Biochemist: How does an antibody grip a helical surface where oily side chains lie among acidic and basic ones? It has to cover the former without stranding the charges of the latter. Our target is a DUF5618 domain-containing protein from the Bacteroidota/Chlorobiota group.

The target sequence: MSQEELQETKQKNYAEAIRYMDNAKETLKKAGKENNQYSDCKYVRIACGTAYNGVLIALDAYLLLKGVEKKSRKSIEYYREQIGKIDKKLLNRLNIAYKVLHLEGYYDGILDARTVKDSFDEAYLIIDYIKPA

The starting antibody Fv: VH: DVQLQESGPSLVKPSQTLSLTCSVTGDSTIIVGVSWIRKFPGNRLEYMGYVLYDGDINYNPSLKSRISITRDTSKNQYYLDLNSVTTEDTATYYCANVNVKYWGQGTLVTVSA VL: DIVLTQSPATLSVTPGNSVSLSCRASQSVNSLLHWYQQKSHESPRLLIKYASQLFSGIPSRFRGRGRGTRFRLSINSVETEDFGMYFCQQYFYFPSTFGGGTKLEIK

Structure prediction before any mutation:
């Protein structure tokens, strides 16, 4: 992949991942908030799922930039295996993001606004791996 | 509400496989997976691992060579297999929903010759 | 693995008095720390999620605080049904880990 192709890949996928995060934040506004707790966990669940998909977009781009062959169907085990061969710190961040955005956020719903904020911060830490120069 | 119930043998011999079943009843639509947790004599709790209804799994690295967690979504049942047990595996075994909000009653498994 | 250290190991209290239990993590777990109560012959019962979020059906005399590495569970005006074991659990890192517990007993 040429240097121009690398930068175009970063720019395109970073912008898309950020668009997912912006959409997740807009969805969070619909949840309502009182005393640092969200009122409607349905919107928190949707927002966390959207943020998690933003993370996956970033990871797909990251693997492409590292020369990993694209697969049509990707499980969390696939990402753990491929990321673990390349970057142990990113693997740790992936496992945290999976826990807080997917298991807790999407499947259960988080009402504590501080915890949701921290969960979104984990998504941005991963997305920054493909941030253009 | 949802109920989780562990079942299986209370006595297992060393070197055998400990096998437990978690049955989920009630409002099972809020259960997307099950975690297994055990409590040793002396009140030490250990998170063993989880399985989601879609098959995603993760195991405590301390158990990875010996543990298998599976499920049968048609029966709303989740299974724990722990191979090659020793007396150190004597504990009360709990299943819980994956987020550990709802716990089963627990079942004491003694590993003894 | 993240080590959670609970203190004190045992706390003797007369009903009506207030108590505070401590949980310290070996590294930051943000707010992903939960508190459970376990009475004799019962399974654990979730009291507090995310350090400070009271679980449905739990009396308001229970309060949790903390973030990062230092967490506390407070019980205002302890009632006789409150005696038992209290555990903290972190969910930030896999595997999840538990503290060693604090036994709350009648003085």

Structural biologist: Every structure and binding outcome here comes from a predictive model, not from an assay. Numbering runs sequentially along each chain. H: and L: mark the antibody's heavy and light chains, and target residues have no prefix.

Biochemist: The first step pairs Y to H at position H:50 with A to V at position L:51. The tyrosine hydrogen-bonds to R80, and the alanine grazes R114.

Structural biologist: Together they are predicted to be severely damaging, and the model cannot place the antibody reliably. Histidine may fall short of R80, or valine may crowd its loop, but the two effects cannot be separated.

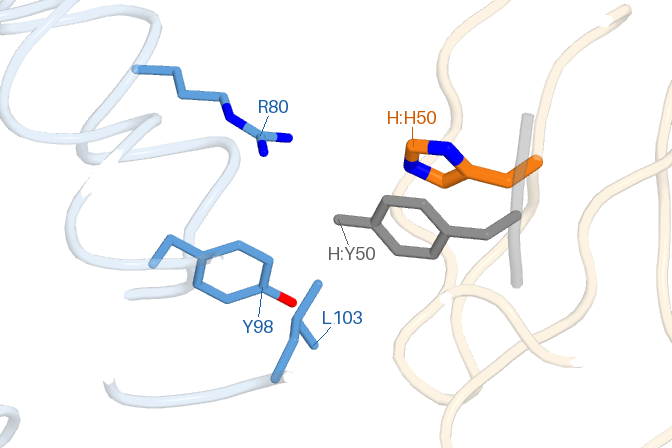
Y to H at position H:50 with R80, Y98 and L103, showing the old side chain in gray, the new in orange and target residues in blue. Only one of the repeated predictions is pictured each time, with dashes for its possible hydrogen bonds; the text follows the consensus of the predictions, so the two can differ.

Biochemist: What about L to W at position H:52, where the CDR-H2 leucine rests on L103?

Structural biologist: That swap is predicted to diminish binding sharply. No convincing complex emerges, perhaps because the indole is too bulky for this spot.

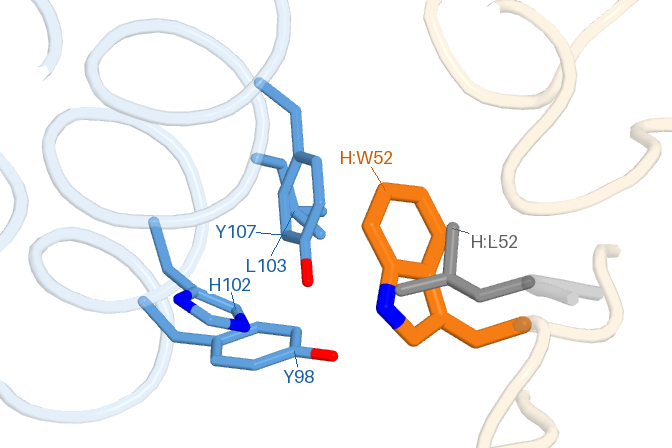
L to W at position H:52, with Y98, H102, L103 and Y107.

Biochemist: Take N to E at position L:30 with F to D at position L:92. The asparagine lies against D118, the phenylalanine against I96.

Structural biologist: The pair is predicted to be very damaging, leaving the binding mode uncertain. One new carboxylate would face an acid and the other would replace a hydrophobic contact, so either could be responsible.

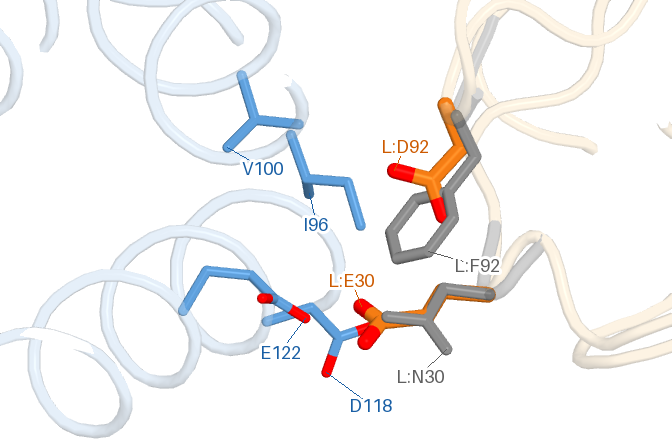
N to E at position L:30 and F to D at position L:92, laid onto the earlier design's pose, with I96, V100, D118 and E122.

Biochemist: And S to N at position L:31? This CDR-L1 serine hydrogen-bonds to T115.

Structural biologist: It is predicted to diminish binding greatly, again without a dependable structure. Asparagine can also hydrogen-bond, so its extra size may be the problem. The starting design remains the current lead.

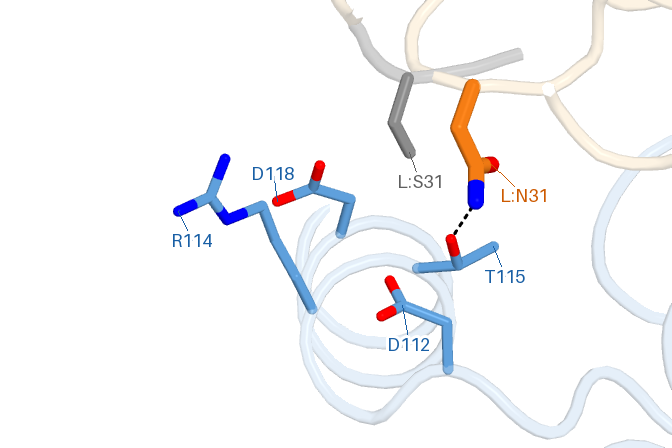
S to N at position L:31, with D112, R114, T115 and D118.

Biochemist: In CDR-L3 there is Y to S at position L:91, where the ring leans on K99.

Structural biologist: This is predicted to boost binding greatly, and it gives us a new current lead. Serine only brushes K99 and E104. H:N99 shifts a hydrogen bond from E104 to D108, while D108 loses its packing with H:K101 and its salt bridge with L:K49. Those contacts hardly explain the gain, though removing the ring may relieve crowding.

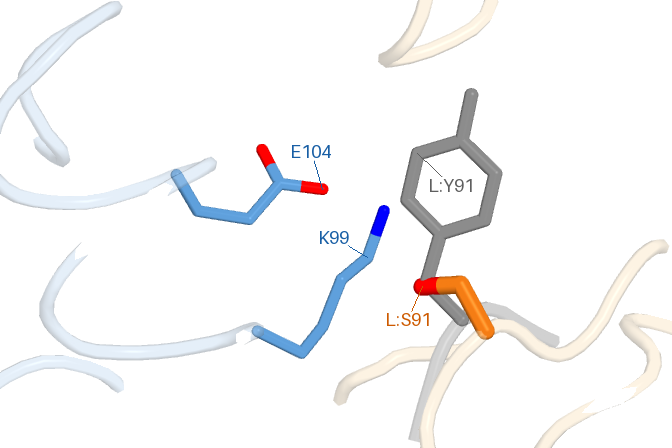
Y to S at position L:91, with K99 and E104.

Biochemist: Onto that go L to F at position L:32 and Q to T at position L:53. The leucine touches V100. The glutamine sits on L111 and hydrogen-bonds to the backbone of L111 and D112.

Structural biologist: The combination is predicted to be advantageous, and both swaps join the current lead. L:F32 spans V100, E104 and T115, while L:T53 stays on L111 and hydrogen-bonds to Q37. Elsewhere, packing grows at L103, Y98 and D118, although H:Y50, H:N99 and L:S31 lose hydrogen bonds to R80, D108 and T115, respectively. Broader surface coverage may outweigh those losses, but neither swap can be credited alone.

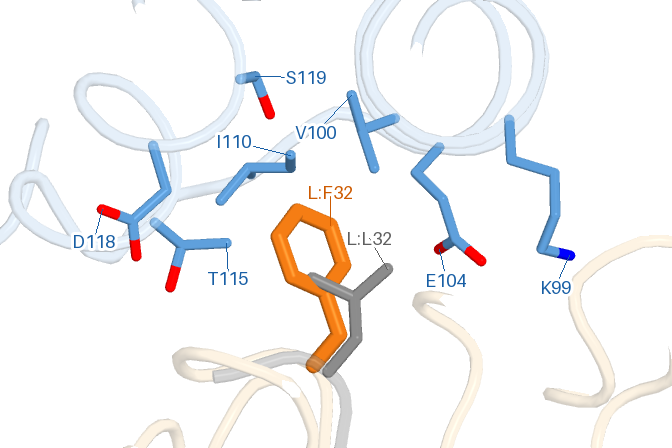
L to F at position L:32, with surrounding residues including V100, E104 and T115.

Biochemist: How does I to T at position H:57 fare? The isoleucine just skims R80.

Structural biologist: It is predicted to be tolerated, with no real gain, so the current lead stands. Threonine skims E77 and R80, probably too lightly to matter, and L:R67 settles against R114.

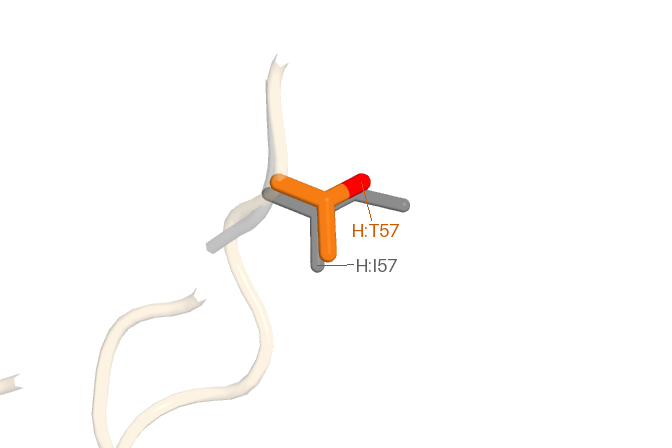
I to T at position H:57, with no target residue close enough to draw.

Biochemist: Consider V to A at position H:32 with K to R at position H:101. The valine contacts Y107, and the lysine lies along D108, forming a salt bridge.

Structural biologist: Predicted binding is essentially unchanged, and neither is kept. Alanine still reaches Y107, and arginine keeps the bridge but not the packing. L:Y50 gains packing on D108 as L:T53 loses its bond to Q37. Preserving the positive charge probably softens the change.

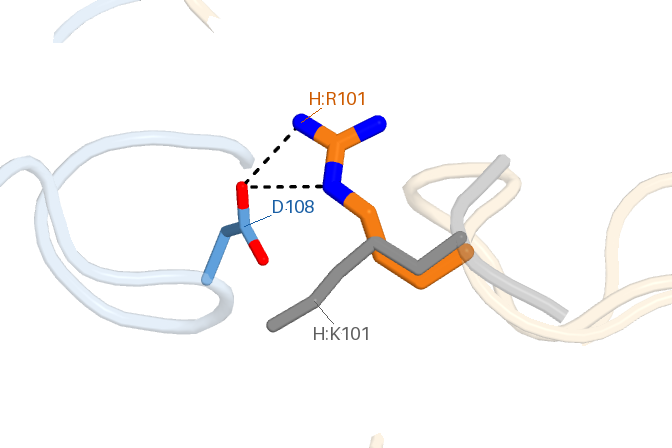
K to R at position H:101, with D108.

Biochemist: Suppose K to R at position H:101 comes with I to T at position H:57 instead, altering the D108 partner and the light touch on R80?

Structural biologist: That too is predicted to be tolerated, without displacing the current lead. The bridge survives, threonine remains peripheral, and L:Y50 again meets D108. Hydrogen bonds from L:T53 to Q37 and from the L:G66 backbone to R114 disappear, suggesting that neither is essential.

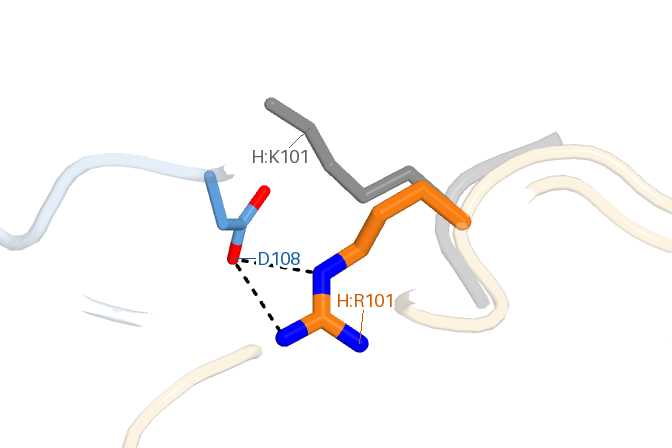
K to R at position H:101 in this pairing, with D108.

Biochemist: What of I to S at position H:30, a CDR-H1 residue with no lasting target contact?

Structural biologist: The swap is predicted to be neutral and is left out. Serine makes no steady contact either, which likely explains it. H:Y50 regains its bond to R80 without evident benefit.

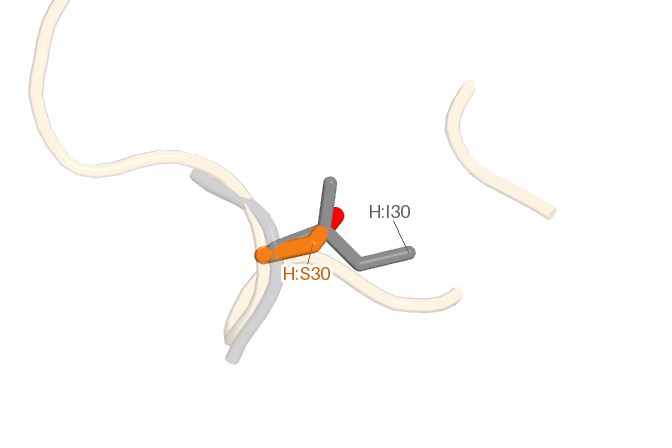
I to S at position H:30, with no target residue close enough to draw.

Biochemist: And that same swap alongside V to A at position H:32, the residue on Y107?

Structural biologist: Both are predicted to be tolerated together, but the current lead holds. Serine stays clear of the target, and alanine's methyl group seems sufficient against Y107.

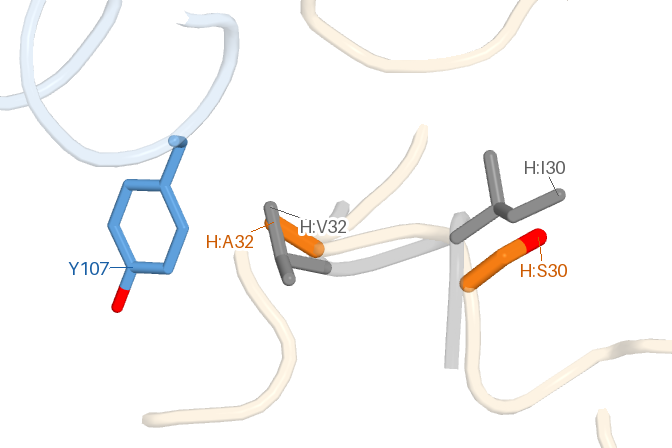
V to A at position H:32 and I to S at position H:30, with Y107.

Biochemist: Another step makes N to R at position H:99 in CDR-H3. The asparagine hydrogen-bonds to the L103 backbone and rests against D108.

Structural biologist: It is predicted to be strongly damaging and is dropped. Arginine packs against E104 and D108 and forms a salt bridge with D108, but the backbone hydrogen bond is gone. A short, well-placed amide apparently suits this spot better than a long side chain of complementary charge.

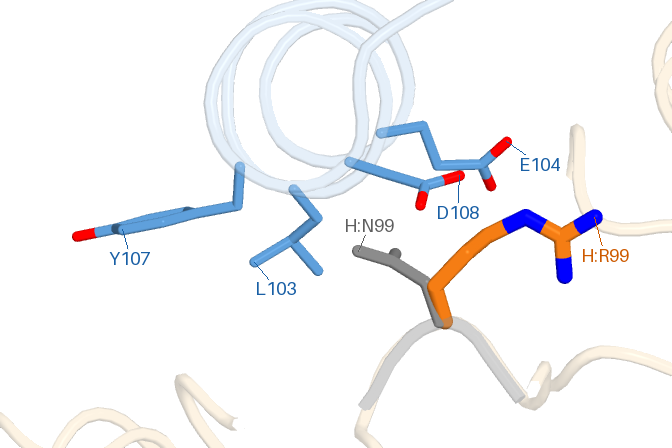
N to R at position H:99, with L103, E104, Y107 and D108.

Biochemist: Does I to Q at position H:57 change anything, where isoleucine grazes R80?

Structural biologist: Predicted binding stays level, so the swap is not adopted. Like threonine, glutamine only brushes E77 and R80, consistent with a permissive position at the rim.

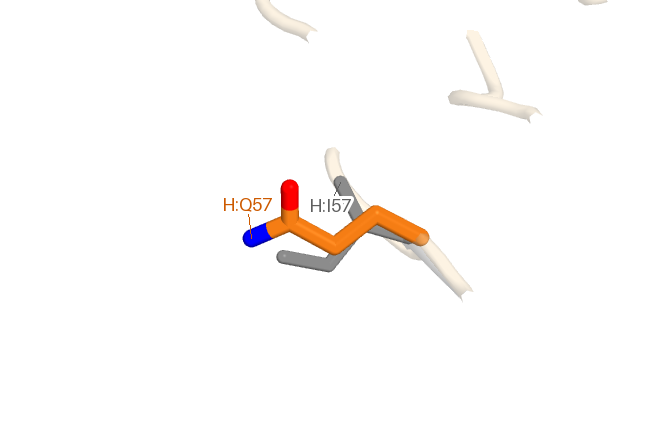
I to Q at position H:57, with no target residue close enough to draw.

Biochemist: What about L to V at position H:52 with N to T at position L:30? The old residues contact L103 and D118, respectively.

Structural biologist: They are predicted to be tolerated, with no advance on the current lead. Valine only grazes Y98 and L103, while threonine stays on D118. Hydrogen bonds return from H:Y50 to R80, H:N99 to D108 and L:S31 to T115, but L:S31 loses packing and L:Y50 loses a bond to D108. These changes may balance out. H:52 seems to accept shrinking more readily than enlarging.

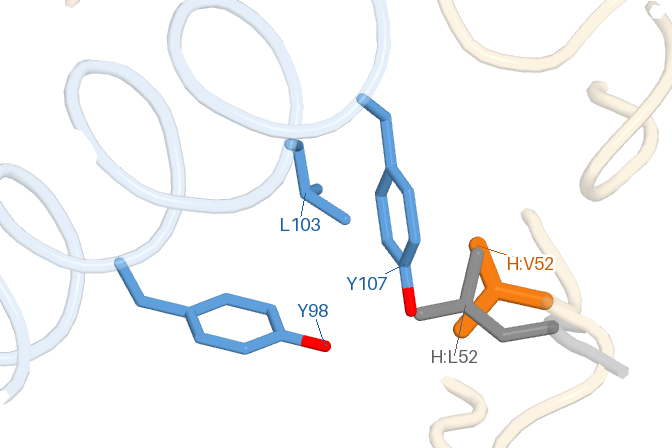
L to V at position H:52, with Y98, L103 and Y107.

Biochemist: Which design comes out best overall?

Structural biologist: The one carrying L:S91, L:F32 and L:T53. It is predicted to bind far better than the start, with a confidently modelled interface.

Its sequence: VH: DVQLQESGPSLVKPSQTLSLTCSVTGDSTIIVGVSWIRKFPGNRLEYMGYVLYDGDINYNPSLKSRISITRDTSKNQYYLDLNSVTTEDTATYYCANVNVKYWGQGTLVTVSA VL: DIVLTQSPATLSVTPGNSVSLSCRASQSVNSFLHWYQQKSHESPRLLIKYASTLFSGIPSRFRGRGRGTRFRLSINSVETEDFGMYFCQQSFYFPSTFGGGTKLEIK

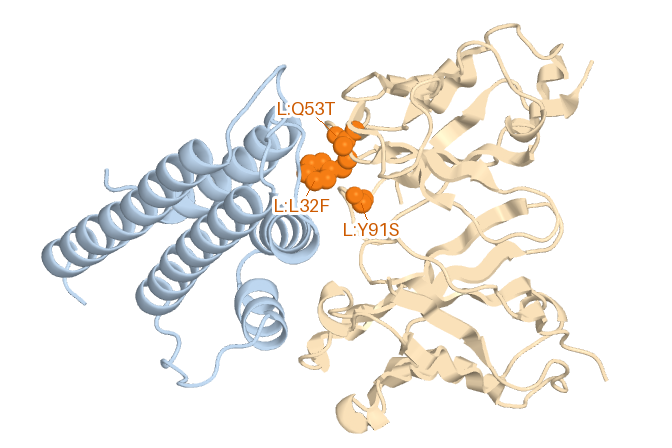
The whole final complex, with the target in pale blue, the binder in pale orange and side chains that differ from the start as orange spheres.

Biochemist: So what does this target want from a binder?

Structural biologist: The predictions favor hydrophobic cover for its helical face: L:F32 over V100, L:F92 and L:Y93 on I96, L:Y50 on I110 and T115, and H:Y50 with a modest aliphatic residue at H:52 on L103. They favor compact polar residues at L:31, H:99 and L:91, whose serine hydrogen-bonds to E104 in the final model. Complementary charges complete the interface, with H:D56 meeting R80, L:R67 meeting D118, and L:K49 and a basic residue at H:101 meeting D108.

H:30, H:32 and H:57 look forgiving. The predictions argue against tryptophan at H:52, asparagine at L:31, tyrosine at L:91 and arginine at H:99. They also disfavor two pairings: acids at L:30 and L:92, and histidine at H:50 with valine at L:51.